Biochemist: The target is a bacterial BON domain-containing protein, possibly just one domain of it.

Target sequence: MIRDTESNGIYQIRVGGHLGAQWADWFEGLTVTLEDNGDTLLTGSVKDQATLHGLIKKVRDLGMPLISVTRMKSNQE

Starting minibinder, 86 residues: SIEEIIAEAKANGNALVAIIKDDGSVYILEYYKNEDGNPVISAAYNGEIIAELPAKDEDQFYELLLSMLDNEGDWEKVLEEYLAQQ

Where does the binder sit?

Structural biologist: Against an exposed strand and a neighbouring helix. Every structure and binding outcome here comes from computation, not measurement. Binder A18 and I20, on strand 1, form backbone hydrogen bonds along target I67, V69 and R71. The binder's second helix lays Y62, L66 and L69 against the target helix, while its first helix reaches target D39 and I67 through K10.

Biochemist: What does A18→H + D70→N do to the starting binder?

Structural biologist: It is predicted to weaken binding. Binder A18 pairs with the target strand, and D70 hydrogen-bonds to target H53. The variant cannot be placed reliably, so crowding by histidine and the loss of a useful charge are only possibilities.

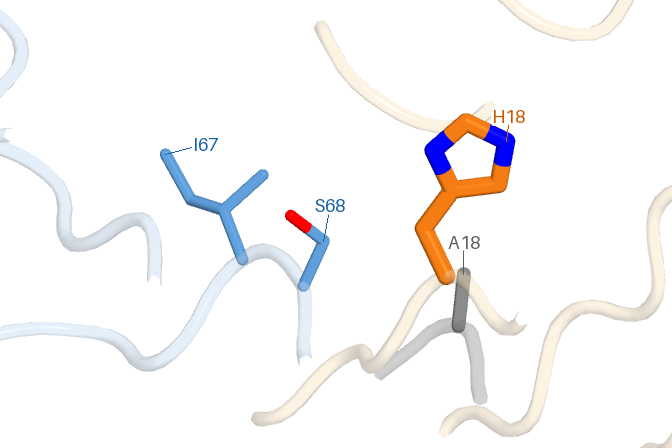
Binder A18→H, with the old side chain gray, the new one orange, and target I67 and S68 blue. The close-ups each come from a single predicted structure, whose polar contacts are dashed; the description keeps to bonds found in a majority of the models.

Biochemist: And Y62→Q + L66→Q?

Structural biologist: That is expected to be a far weaker binder. Binder Y62 covers target I56 and R60, and binder L66 covers H53 and I56. No dependable pose emerges, plausibly because polar glutamines make poor cover for the hydrophobic I56.

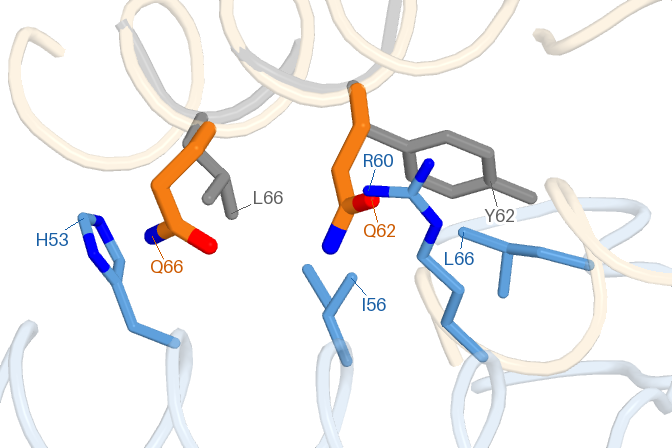
Y62→Q + L66→Q, overlaid on the earlier pose, with target H53, I56, R60 and L66.

Biochemist: What about L69→Y + D70→W?

Structural biologist: It is predicted to destabilize the complex greatly. Binder L69 nestles against target L52 and V69, beside D70's hydrogen bond. Two large rings may not fit there, though their placement is uncertain.

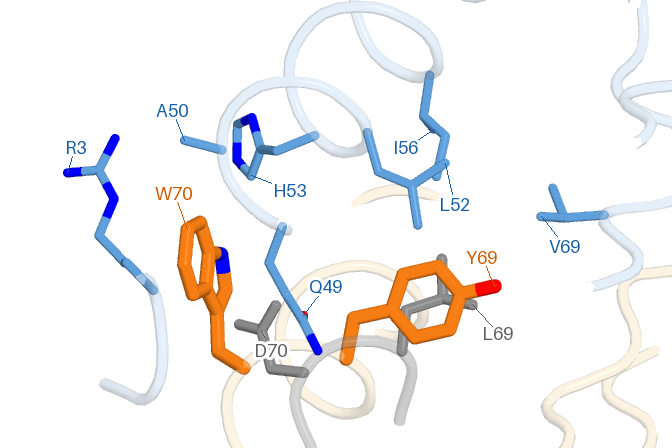
L69→Y + D70→W near target Q49, L52, H53, I56 and V69.

Biochemist: How does K21→D + D22→E fare?

Structural biologist: It is predicted to bind better and becomes the current lead. Binder position 21 only grazes target R71 either way, and E22 retains the salt bridge to it. The added negative charge may suit this basic stretch of the target, but neither substitution can be credited alone.

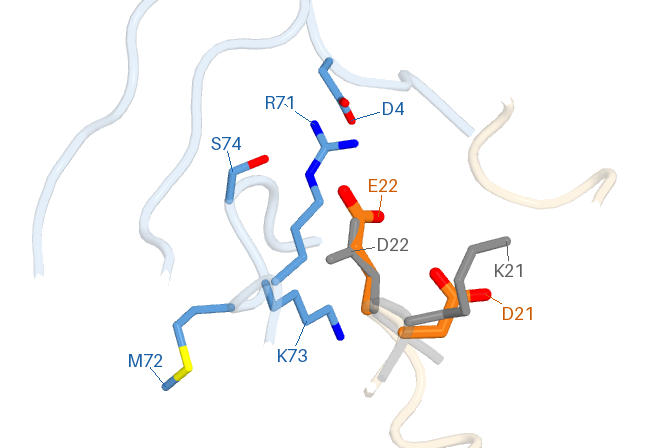
K21→D + D22→E near target R71, M72, K73 and S74.

Biochemist: On that background, L66→P + E72→D?

Structural biologist: The pair is expected to hurt badly. Binder L66 rests on target H53 and I56, and E72 forms a salt bridge with R71. The variant has no trustworthy pose; proline, lacking a backbone NH, probably disrupts the second helix.

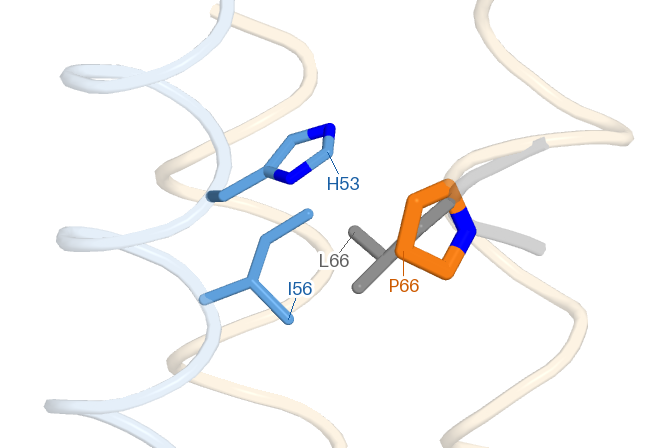
L66→P, overlaid on the earlier pose, with target H53 and I56.

Biochemist: What happens with I20→V + D70→T?

Structural biologist: Binding is predicted to weaken. Valine preserves the backbone bonds to target V69 and R71 and the contact with T70. The binder's new threonine touches target Q49 but gives up the hydrogen bond to H53, which seems the likelier cost.

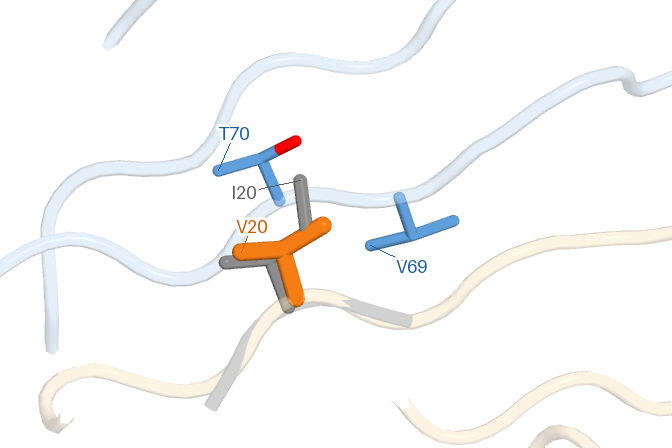
I20→V beside target V69 and T70.

Biochemist: And A18→V + L66→I?

Structural biologist: This variant is predicted to bind worse. Binder V18 keeps the strand pairing and adds contact with target S68, I66 still meets target H53 and I56, and binder D70 picks up target Q49. These contacts don't explain the decline.

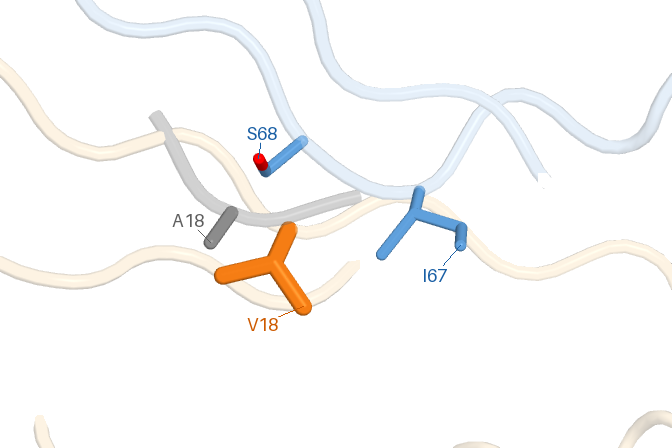
A18→V beside target I67 and S68.

Biochemist: What of I20→Q + D70→H?

Structural biologist: It is expected to hurt. Binder Q20 still touches target T70 but loses the backbone bonds to V69 and R71. Histidine trades the bond to target H53 for contact with Q49. Either loss could matter.

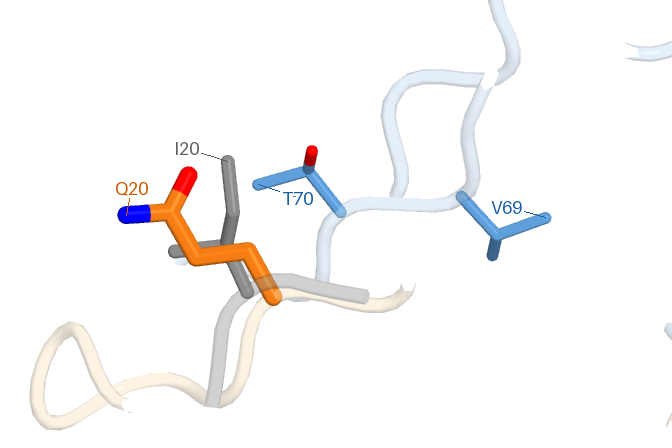
I20→Q beside target V69 and T70.

Biochemist: How about E22→Y + L69→H?

Structural biologist: A much weaker binder is expected, with no clear docking arrangement. Tyrosine removes the charge that pairs with target R71, and histidine puts a polar ring where leucine meets target L52 and V69. Both look like chemical mismatches.

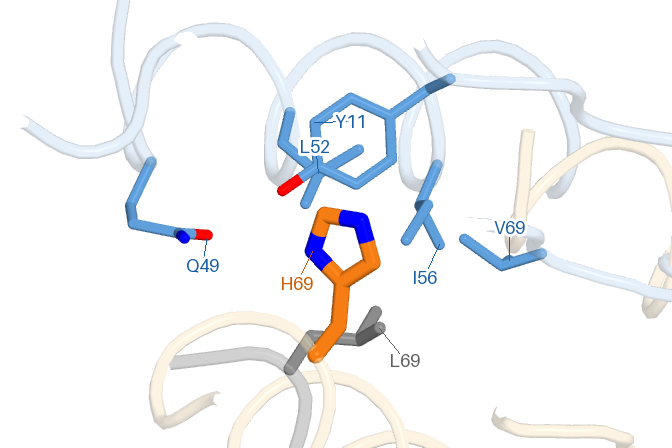
L69→H, overlaid on the earlier pose, with target Q49, L52, I56 and V69.

Biochemist: And E3→I + L16→A?

Structural biologist: It is predicted to strengthen binding greatly, and both substitutions join the current lead. Binder position 3 has no consistent contact before or after, and 16 only brushes target L66 and I67. The gains lie elsewhere: binder K10 meets target P65 and hydrogen-bonds to the backbone of target L66, while binder A18 meets target S68. Perhaps the first helix settles differently against the strand.

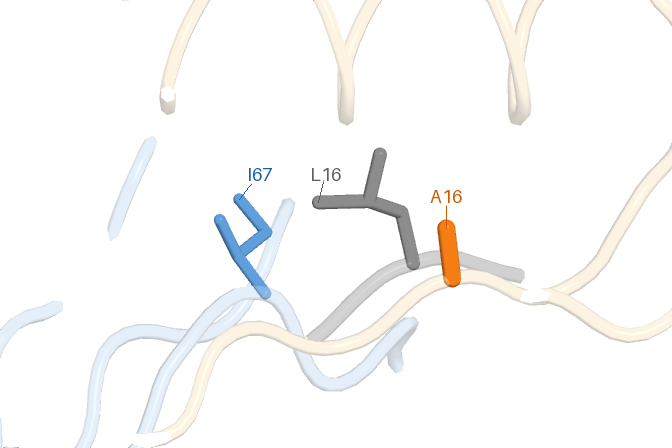
L16→A near target I67.

Biochemist: What does L66→M + E72→D do?

Structural biologist: Predicted binding is essentially unchanged, so the current lead stays. Methionine covers target H53 and I56 as leucine does, and aspartate keeps the salt bridge to R71. Binder L69 gains a backbone bond to target R71, while A18 loses its packing against target S68.

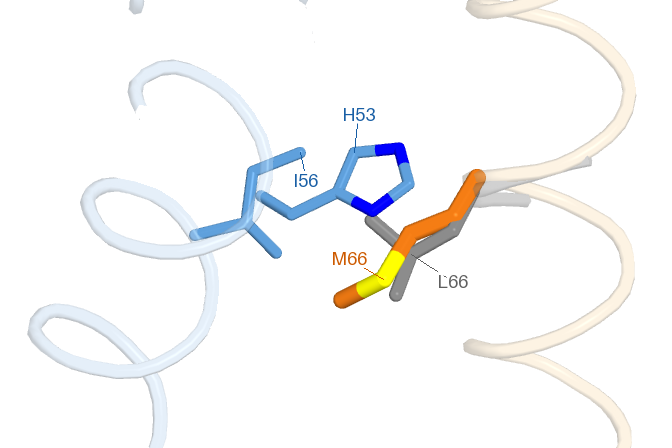
L66→M against target H53 and I56.

Biochemist: What about I6→V + A7→K?

Structural biologist: That is expected to help, and it becomes the current lead. Binder V6 stays against target I67. Where alanine has no lasting contact, K7 lies along I67 and forms a salt bridge with target D39. That reach plausibly explains the gain, although the substitutions come together.

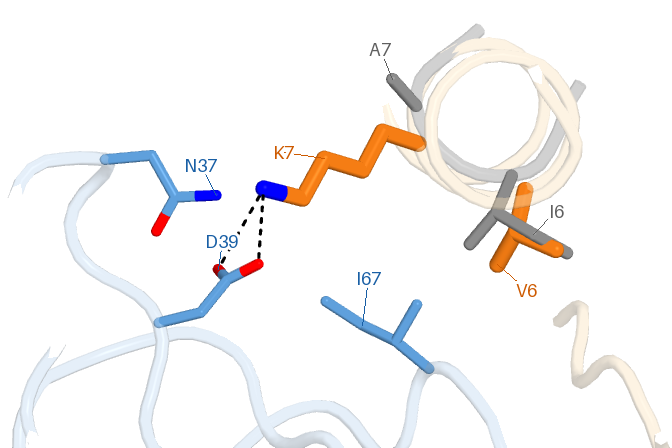
I6→V + A7→K near target N37, D39 and I67.

Biochemist: And V17→L + D70→T?

Structural biologist: It is predicted to bind far worse. Binder position 17 spreads from target L66 onto I67, S68 and V69. However, D70 now hydrogen-bonds to target Q49 and H53, whereas threonine holds only Q49, and binder L69 loses its backbone bond to Q49. Extra bulk on the strand may unsettle the helix contacts.

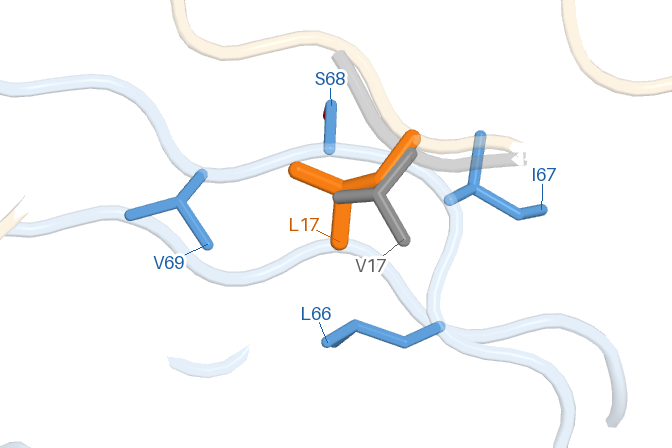
V17→L along target L66, I67, S68 and V69.

Biochemist: How does D21→N + D59→E compare?

Structural biologist: It is predicted to bind about equally and isn't carried forward. Binder E59 maintains the salt bridge with target R60, and position 21 remains peripheral. Binder E22 exchanges its bridge to target R71 for contacts with M72, K73 and S74, suggesting an adaptable loop.

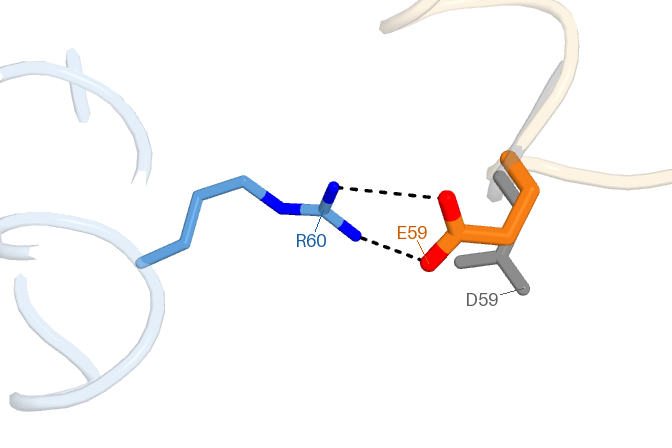
D59→E beside target R60.

Biochemist: What happens with K7→M + D70→Q?

Structural biologist: The complex is predicted to be strongly destabilized. Methionine cannot form lysine's salt bridge to target D39, and glutamine lengthens and neutralizes the side chain serving target Q49 and H53. Without a reliable pose, those explanations remain inferences.

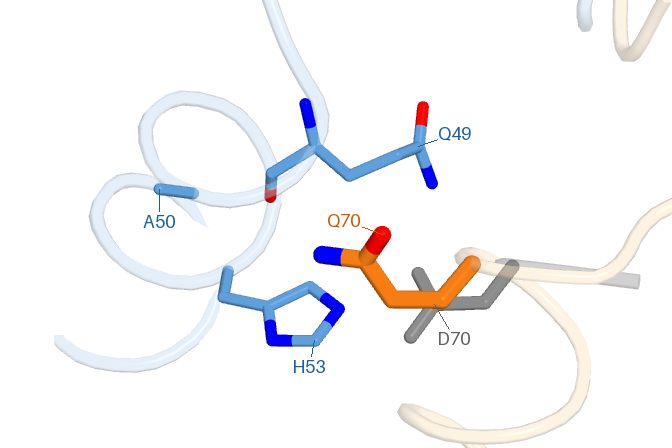
D70→Q, overlaid on the earlier pose, with target Q49, A50 and H53.

Biochemist: And L65→M + D70→Y?

Structural biologist: It is expected to be a weaker binder. Methionine reaches target I56 and L66, where leucine hardly engages. Tyrosine leans on target Q49 but drops the hydrogen bonds to Q49 and H53, and binder L69's bond to Q49 goes too. The polar losses seem to outweigh the added packing.

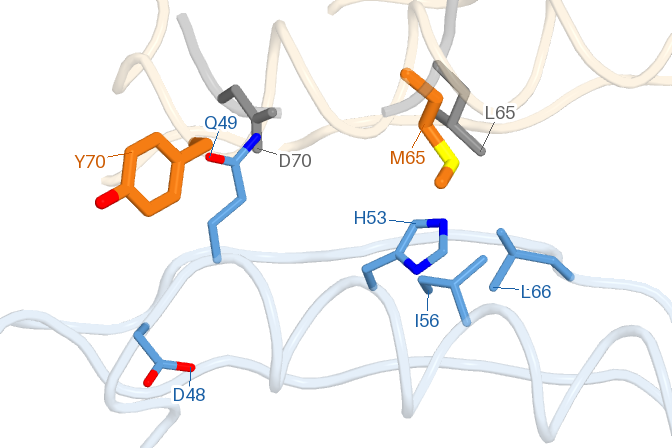
L65→M + D70→Y near target Q49, H53, I56 and L66.

Biochemist: What about K10→Y + L66→F?

Structural biologist: The pair is predicted to stabilize the complex and enters the current lead. Binder Y10 keeps lysine's contacts with target P65 and I67 and its bond to the backbone of target L66, and now packs against that leucine too. Binder F66 extends beyond target H53 and I56 to K57. Binder I3, V17 and E22 also gain contact with target I67, S68 and K73, respectively. Either ring may improve the fit.

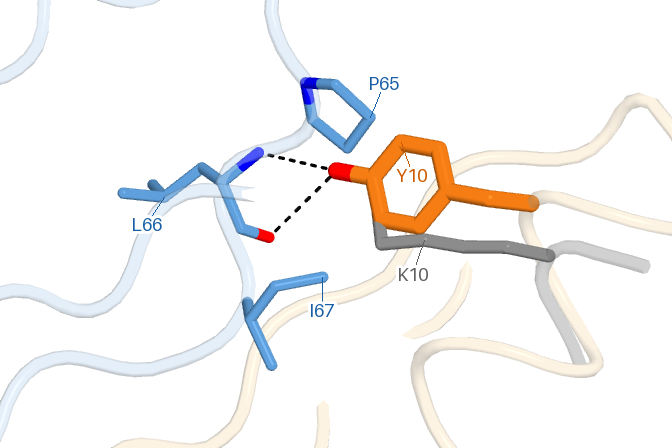
K10→Y beside target P65, L66 and I67.

Biochemist: How does I3→M + Y62→N fare?

Structural biologist: It is predicted to weaken binding sharply, leaving the pose unresolved. In the current lead, I3 rests on target R14 and I67, and Y62 on target I56 and R60. A small polar asparagine probably cannot replace that ring, though methionine may contribute.

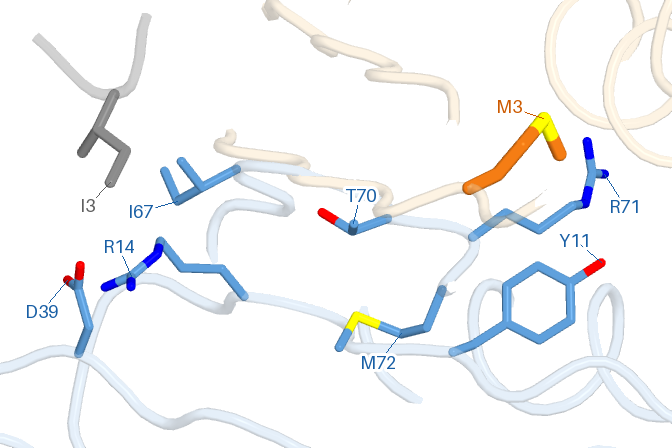
I3→M, overlaid on the earlier pose, with target residues including R14, D39 and I67.

Biochemist: And K7→V + F66→W?

Structural biologist: Much worse binding is predicted. Valine cannot pair with target D39, and tryptophan may be too large for phenylalanine's place against target H53, I56 and K57. No convincing pose is available to separate these effects.

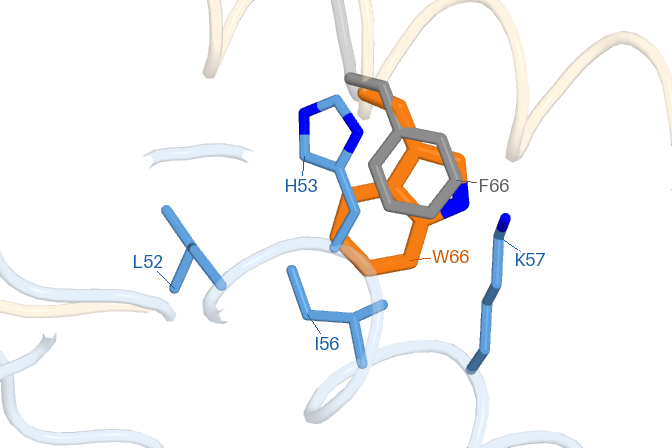
F66→W, overlaid on the earlier pose, with target L52, H53, I56 and K57.

Biochemist: Which design comes out best overall?

Structural biologist: The one carrying E3→I + I6→V + A7→K + K10→Y + L16→A + K21→D + D22→E + L66→F. It is predicted to bind far better than the start, with a confidently modelled interface.

Its sequence: SIIEIVKEAYANGNAAVAIIDEDGSVYILEYYKNEDGNPVISAAYNGEIIAELPAKDEDQFYELLFSMLDNEGDWEKVLEEYLAQQ

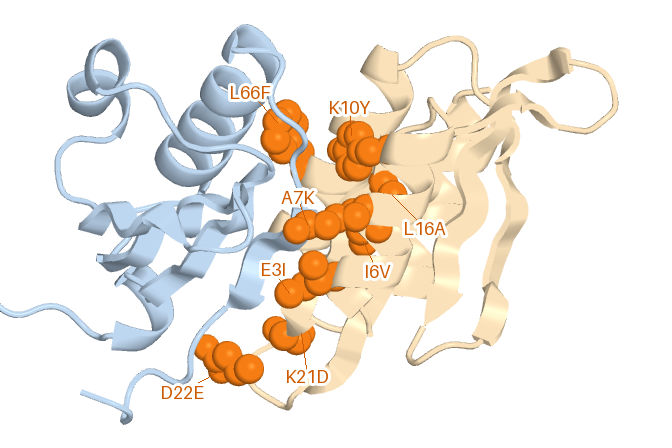
The final complex, with the target pale blue, the binder pale orange, and side chains that differ from the start as orange spheres.

Biochemist: So what does this target want from a binder?

Structural biologist: The predictions favor a paired strand with a helix on either side, though substitutions always come in twos, so individual preferences are inferred. Binder A18 and I20 supply backbone bonds along target I67, V69 and R71, and the favored strand has small side chains at 16 to 18. On the first helix, I3, V6, K7 and Y10 surround target I67, with lysine's positive charge meeting target D39.

On the second helix, they favor an aromatic at 62, phenylalanine at 66 (with leucine or methionine workable), and leucine at 69, covering target I56, L52 and V69. Acidic binder residues at 59 and 72 meet target R60 and R71, with E22 also near R71. Binder D70 bonds to target Q49 and H53, and every variant replacing it is predicted to bind worse. The predictions argue against proline in that helix, polar replacements at 62, 66 or 69, oversized rings at 66 or 69, and giving up the charge at 7.